Editing a nanobody against a Lachnospiraceae SAF domain-containing protein

The starting design is a 115-residue nanobody that sits against a SAF domain-containing protein from Lachnospiraceae, using all three CDR loops and part of its framework. The structures and outcomes described here are computed, not measured.

Target sequence: MVLADDITKTDEVMDKYLNGYQVTSFAAESFPGGVNGSLRKGDIVNVYALDPATEVLTLMAENVYVADVYDNAGNKVSTPEEIATSFTIYVTDEEVEQINLAVVYGGVQMYLIVE

Starting nanobody: EVQLVESGGGLVQAGESLRLSCAASGSIADVDFMGWYRQPPGKQREGVAAIFIKGTTFYAESVKGRFAISKANAKNTVYLQMNSLRPEDTAVYYCKVVDDPKEYWGQGTQVTVSS

Predicted starting complex, target first:
């Protein structure tokens, strides 16, 4: 099954970081959904959420840059031993609303993009 | 506060190359991303290329394959190699550094490409 908007156009990806972006944040509600607390500043992720109407993981934001990460007490995470549960991310206007929907949906699953 | 100084602009003929430099007054190793933006005559500023903390690069479609962004963390400098220049590349080129929540801009360097 091909998810809506899972085909990324080159112009859309380039425009995200060249012509404008917004900064927002959210917390992973599960350890596996937050890549087991391993995300750090500089990581790039794809963010999925479980659409409650279809029960299908739906791509909410693609090529999302992780600008900072925090633990569940609000402390910035910098060492490999710390557990990141909250994330500051760069997104487009559309992706901000999709991230908000993802938080409401729950079942957020992030996929770390490895070079 | 980080100060940015662009250099390397000038007048060139179509088809020639230029290399822009953006020297930062402080460390760029841990900034989120650095980018080059340009403002053509009578038009709005537009993104050209960006390089992220871990080395991932993005390019506007109009320059892909012709321009290359790079950085030298030891020199606190980001570069834009501009090959196969065209008259439409004429613009003031600005360097930007993003280290959330802070943004820093250079003063700009003029690039003029004559036919």
């Amino acid at each position: 099954m091909v998810l809506a908007d899972d085909i990324t156009k080159t112009d859309e990806v380039m425009d995200k970081y060249l012509n404008g972006y917004q900064v927002t944040s959210f917390a992973a509600e599960s350890f596996p959904g937050g890549v087991n607390g391993s995300l750090r500043k500089g990581d790039i992720v794809n963010v999925y959420a479980l659409d409650p109407a279809t029960e299908v993981l739906t791509l909410m934001a693609e090529n999302v840059y992780v600008a900072d990460v925090y633990d569940n007490a609000g402390n910035k995470v910098s060492t490999p031993e710390e557990i990141a549960t909250s994330f500051t991310i760069y997104v487009t206007d559309e992706e901000v609303e999709q991230i908000n929907l993802a938080v409401v949906y729950g079942g957020v699953q992030m996929y770390l993009i490895v070079e | 506060e980080v100060q940015l100084v662009e250099s390397g602009g000038g007048l060139v003929q179509a088809g020639e190359s230029l290399r822009l430099s953006c020297a930062a007054s402080g460390s760029i190793a841990d900034v989120d991303f650095m980018g080059w933006y340009r403002q053509p005559p009578g038009k709005q500023r537009e993104g050209v290329a960006a390089i992220f903390i871990k080395g991932t690069t993005f390019y506007a479609e109009s320059v892909k394959g012709r321009f290359a962004i790079s950085k030298a963390n030891a020199k606190n400098t980001v570069y834009l190699q501009m090959n196969s220049l065209r008259p439409e590349d004429t613009a003031v080129y600005y360097c930007k550094v993003v280290d959330d929540p802070k943004e820093y801009w250079g003063q700009g360097t003029q690039v003029t490409v004559s036919s």

Residues are numbered sequentially along each chain, not by an antibody scheme. The binder's F58, F52 and Y37 meet a target helix carrying V13, M14, Y17 and L18, while its F33 rests against the target's Y21 and Y90. Binder D32 and K54 form salt bridges with target K41 and D43, respectively. Each trial edits the parent sequence, meaning the best design up to that point.

What does F58→I do in CDR2? Predicted affinity rises sharply. The phenylalanine lies against V13, M14 and Y17 of the target helix, whereas isoleucine touches Y17 and L18. Binder F33 also reaches Y17, although D32 loses the target's Y90. A smaller, branched hydrophobic side chain may let the binder settle more closely against the helix. The edit joins the parent sequence.

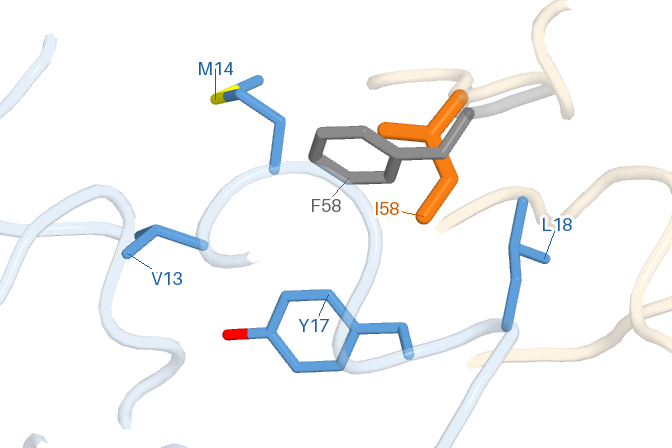
F58→I beside target V13, M14, Y17 and L18, with the old side chain gray, the new one orange and target residues blue. Only one of the repeated predictions is pictured each time, with dashes for its possible hydrogen bonds; the text goes by what most predictions agree on, which may be fewer bonds.

How does E103→W fare in CDR3? It brings a large fall in predicted affinity. The glutamate hydrogen-bonds to target Y21, but tryptophan finds no stable partner, and the binder's F33, Y37 and I58 all lose contact with target Y17. The bulky ring appears to give up a polar anchor and disturb the fit along the helix. E103 stays.

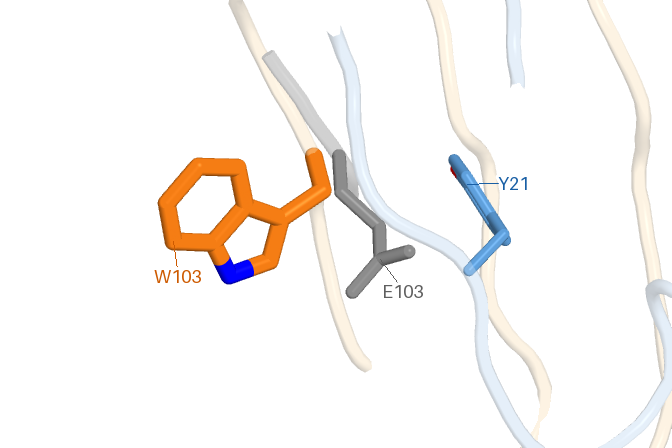
E103→W with target Y21.

What happens with D32→I in CDR1? Predicted affinity falls. Isoleucine remains against the target's K41, Y65 and A67, and a backbone hydrogen bond ties it to Y65, but it cannot form the aspartate's salt bridge with K41. That missing charge pair is the likely cost, and the edit is dropped.

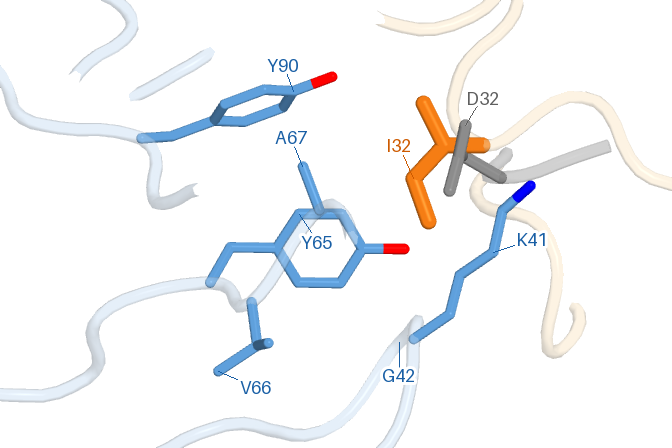
D32→I near target K41, Y65, A67 and Y90.

And I53→M, in CDR2? Predicted affinity is essentially unchanged. Isoleucine leans on target Y65, while the longer, more flexible methionine lies along K41 and G42. One nonpolar contact seems to stand in for another, and with nothing gained the parent sequence keeps I53.

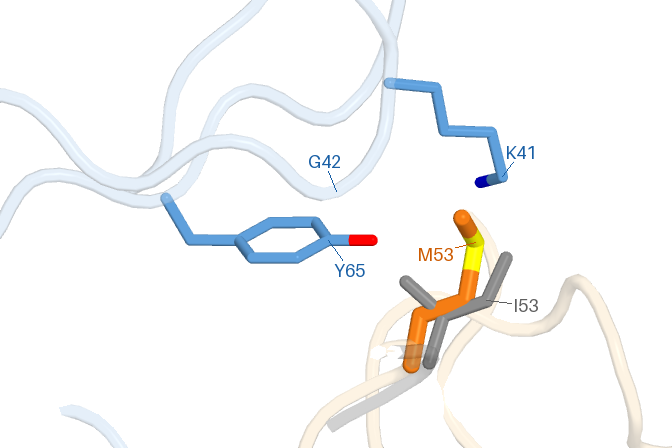
I53→M among target K41, G42 and Y65.

What comes of K54→Y, next door? Predicted affinity falls steeply. Both side chains touch target G42, but only lysine makes a salt bridge with D43. An uncharged ring apparently cannot make up for that pairing, so K54 is retained.

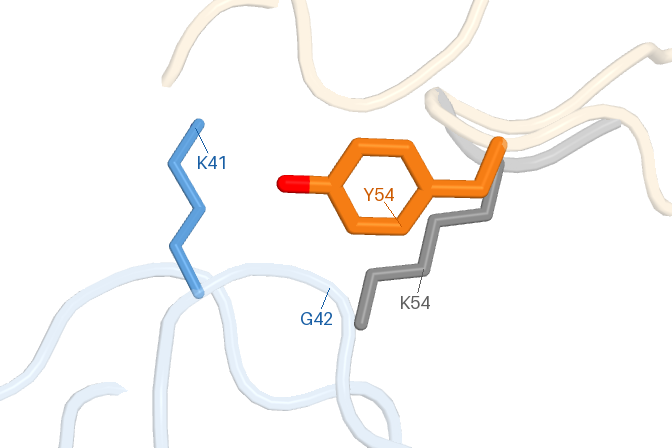
K54→Y beside target K41 and G42, with the old binder laid onto the new pose.

How does the design respond to I53→R? There is a large fall in predicted affinity. Arginine gives up the isoleucine's contact with target Y65 and lies against K41, bringing two positive charges together. Since methionine also leaves Y65 at no evident cost, repulsion is the more plausible explanation. The edit is set aside.

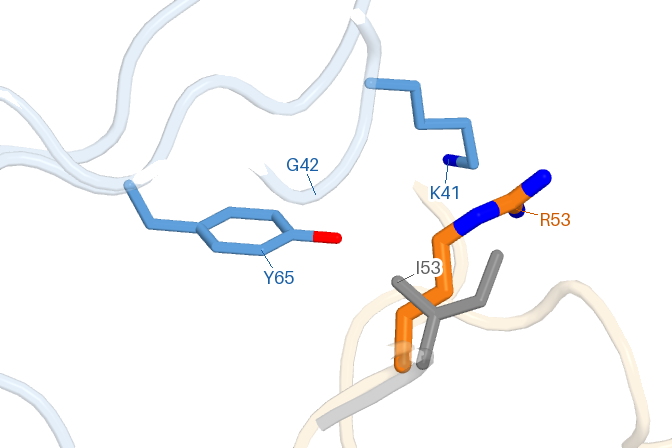
I53→R with target K41, G42 and Y65.

What about I53→T? Predicted affinity again falls a long way. Threonine replaces a nonpolar contact with target Y65 by a hydrogen bond, while binder D32 loses its own hydrogen bond to that tyrosine. The new hydroxyl may simply compete with D32 while burying less surface. In this parent sequence the position seems to prefer a nonpolar side chain, and I53 remains.

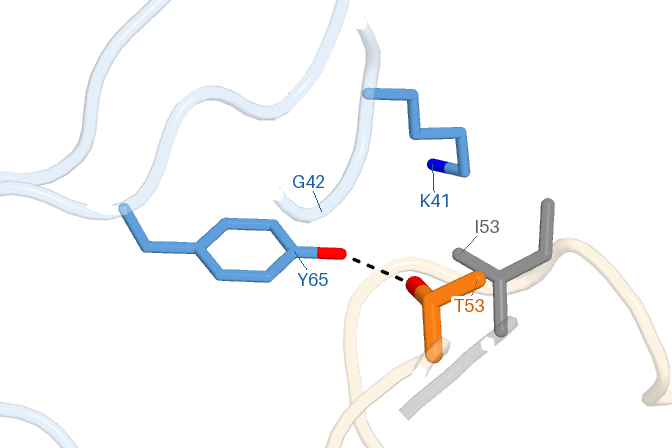
I53→T with target K41, G42 and Y65.

What is the effect of D32→S? Predicted affinity goes down. Like isoleucine, serine stays near the target's K41, Y65 and A67 and keeps a backbone hydrogen bond with Y65, but has no salt bridge. With a polar and a nonpolar replacement both doing worse, the negative charge looks like the useful feature. D32 is kept.

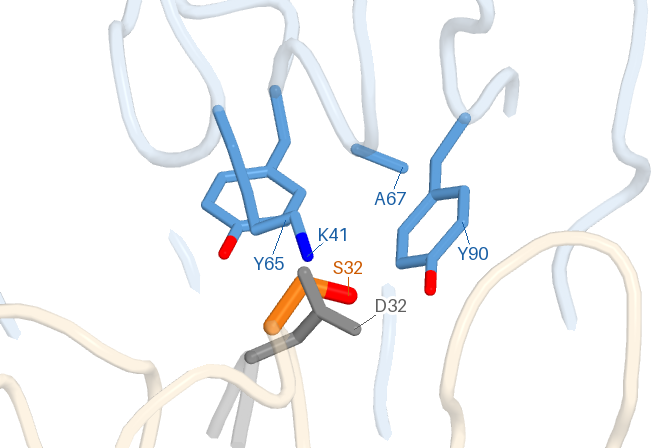
D32→S near target K41, Y65, A67 and Y90.

Does V98→I in CDR3 make a difference? Yes, predicted affinity falls. Valine touches target Y90, and the slightly larger isoleucine touches Y21 instead. The binder's F33, Y37 and I58 also come away from target Y17, which suggests that one extra carbon is enough to unsettle the fit. The valine stays.

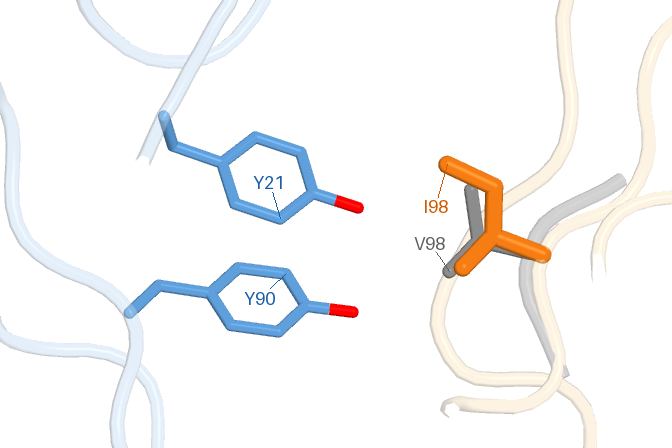
V98→I with target Y21 and Y90.

What does A50→V do in CDR2? Predicted affinity rises. Alanine only grazes target L18, whereas valine sits against Y17, and binder F33 adds a contact with target Y65. The two added methyl groups probably fill spare room beside the helix. V50 is carried forward with I58.

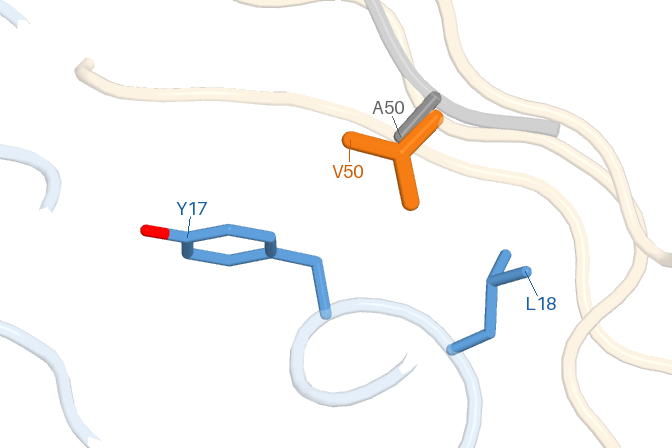
A50→V beside target Y17 and L18.

How does F33→Y fare in CDR1? The fall in predicted affinity is large. Phenylalanine nestles among the target's Y17, Y21, Y65 and Y90, and tyrosine keeps all but Y65. Elsewhere, backbone hydrogen bonds from binder D30 to target K41 and from binder G47 to target L18 disappear. The added hydroxyl finds no hydrogen-bond partner on the target and may crowd this aromatic cluster. F33 is retained.

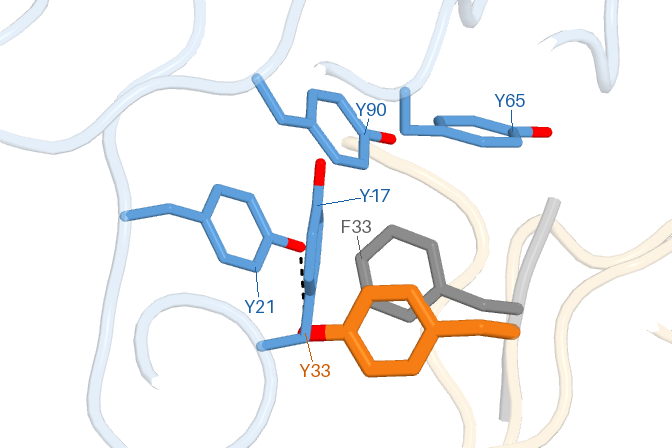
F33→Y among target Y17, Y21, Y65 and Y90.

What follows from E103→H? Predicted affinity falls sharply. Histidine preserves the hydrogen bond to target Y21 and also rests against that residue, while binder D30 loses its backbone hydrogen bond with target K41. These contacts do little to explain so large a loss, though they suggest that bonding to Y21 is not sufficient by itself. The edit is not adopted.

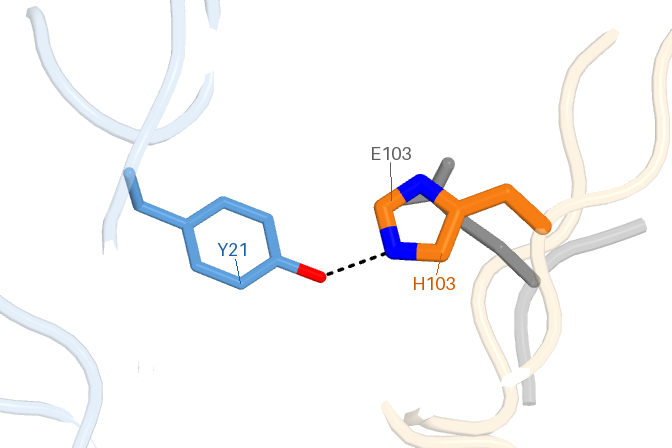
E103→H with target Y21.

What happens when I53→R, K96→Y and E103→W are made together? Predicted affinity rises. The pose shifts, and in CDR3 both positions 96 and 103 give up hydrogen bonds to target Y21. Y96 now bonds to the backbone of target Y17 and lies against Y17 and L18, while W103 covers Y17, L18, G20 and Y21. Framework residue R45 reaches the target's L18 and N19. R53 trades target Y65 for K41 and G42, despite the like charge on K41.

I53→R and E103→W each lowered predicted affinity sharply when made alone on an earlier parent sequence, so their surroundings seem to matter. The two aromatic rings may work as a pair at the end of the helix, but K96→Y is never tried alone and no single edit can take the credit. All three enter the parent sequence.

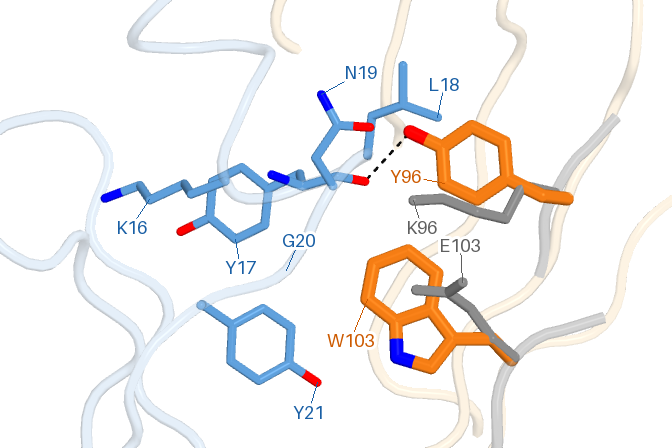
E103→W and K96→Y near target Y17, L18, G20 and Y21, with the old binder laid onto the new pose.

What does K54→D do? It causes a steep fall in predicted affinity. Aspartate still touches target G42, but the salt bridge with D43 becomes a meeting of two negative charges. Attraction has probably turned to repulsion, and the lysine stays.

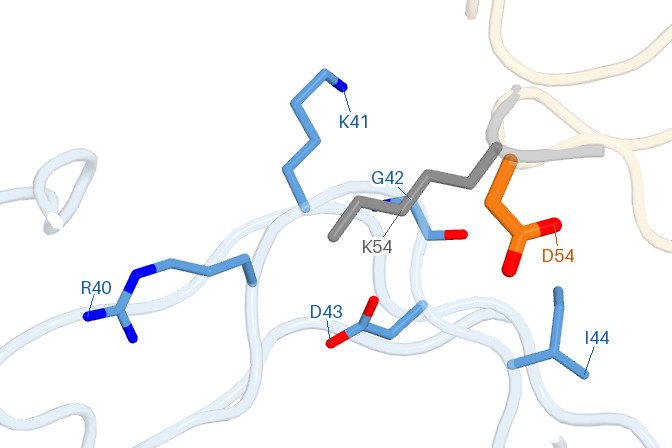
K54→D beside target K41, G42 and D43.

And F52→S, R53→W and I58→W, all at once in CDR2? Predicted affinity falls heavily, and the prediction settles on no reliable binding arrangement. In the parent sequence, F52 spans the target's Y17, I44 and Y65, R53 lies along K41 and G42, and I58 meets V13, M14, Y17 and N63. Removing a central ring while adding two bulky ones could spoil the fit, but the new contacts are unknown and no one edit can be blamed. None is kept.

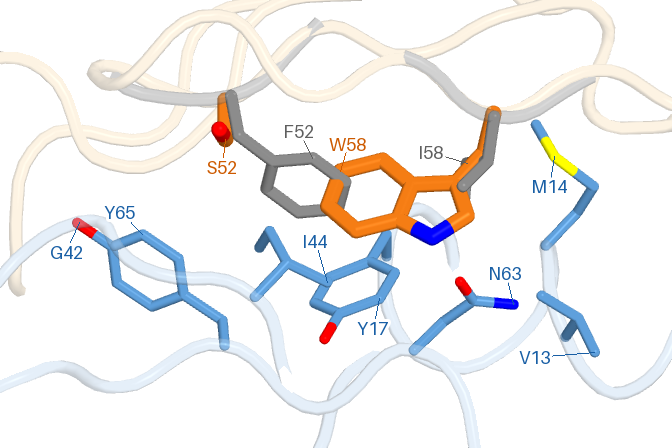
I58→W and F52→S near target V13, M14, Y17, I44 and Y65, with the variant laid onto the earlier design's pose.

Where does K54→Q lead? Predicted affinity falls. Glutamine keeps the contact with target G42 and hydrogen-bonds to D43 and the backbone of K41, but the salt bridge is gone. The loss is milder than with tyrosine or aspartate, suggesting that neutral hydrogen bonds partly replace the charge pair. K54 remains.

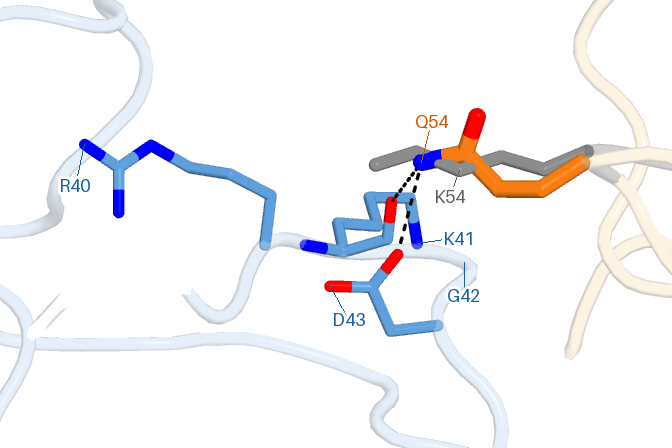
K54→Q beside target K41, G42 and D43.

How does W103→Y compare with the parent sequence? Its predicted affinity is lower. Tryptophan spreads over the target's Y17, L18, G20 and Y21, while tyrosine just brushes L18, and framework residue W105 loses L18 too. A single ring seems too small to cover this surface, so the edit is left out.

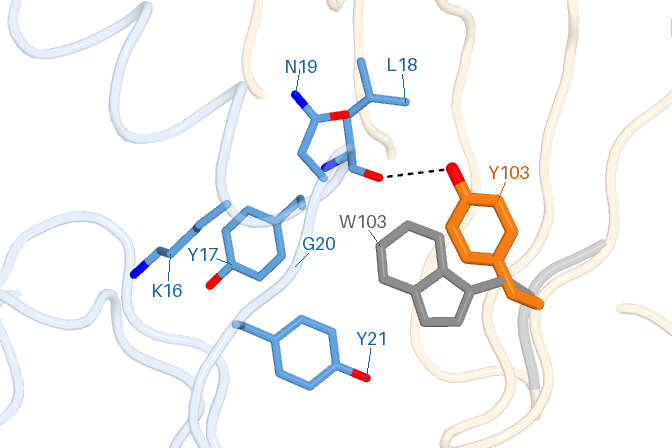
W103→Y near target Y17, L18, G20 and Y21.

What about W103→F? Predicted affinity falls here as well. Phenylalanine also makes only glancing contact with target L18, and binder W105 again comes away from it. The matching results point to the breadth of tryptophan's double ring, rather than tyrosine's hydroxyl, as what matters in this pose. W103 stays.

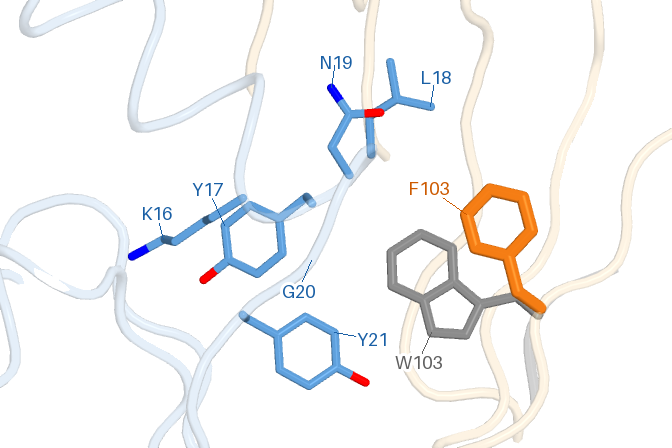
W103→F near target Y17, L18, G20 and Y21.

The best design overall carries A50→V, I53→R, K96→Y, F58→I and E103→W. Its interface is modelled with confidence, and its predicted affinity is far above that of the start.

Final nanobody: EVQLVESGGGLVQAGESLRLSCAASGSIADVDFMGWYRQPPGKQREGVAVIFRKGTTIYAESVKGRFAISKANAKNTVYLQMNSLRPEDTAVYYCYVVDDPKWYWGQGTQVTVSS

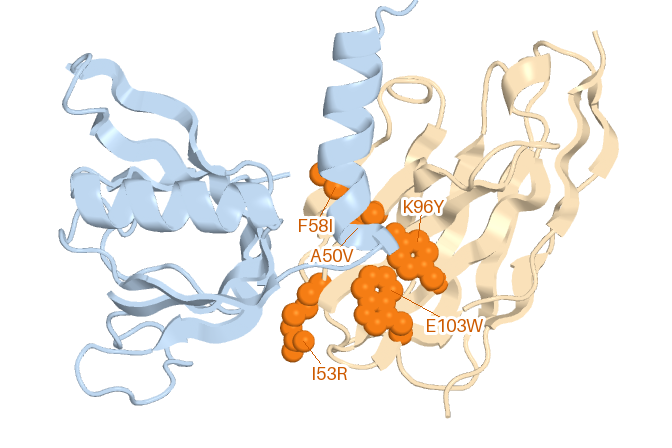
The whole final complex, with the target pale blue, the binder pale orange and side chains that differ from the start as orange spheres.

The predictions favor a binder that covers the target helix around Y17 and L18 with well-fitted hydrophobic side chains. That means valine at binder position 50, isoleucine at 58, and tyrosine at 96 together with tryptophan at 103. Phenylalanine at 33 suits the target's cluster of tyrosines, and F52 links the helix to target I44 and Y65, though it is never tested alone. Beside this surface, the predictions favor complementary charges: aspartate at 32 facing target K41 and lysine at 54 facing target D43.

They disfavor removing either charge, adding a hydroxyl at 33, enlarging V98 or shrinking W103 in the final pose. Position 53 accepts isoleucine or methionine in the earlier pose but not threonine. Arginine there and tryptophan at 103 are favored only in the combination that includes Y96, so neither should be assumed to help alone.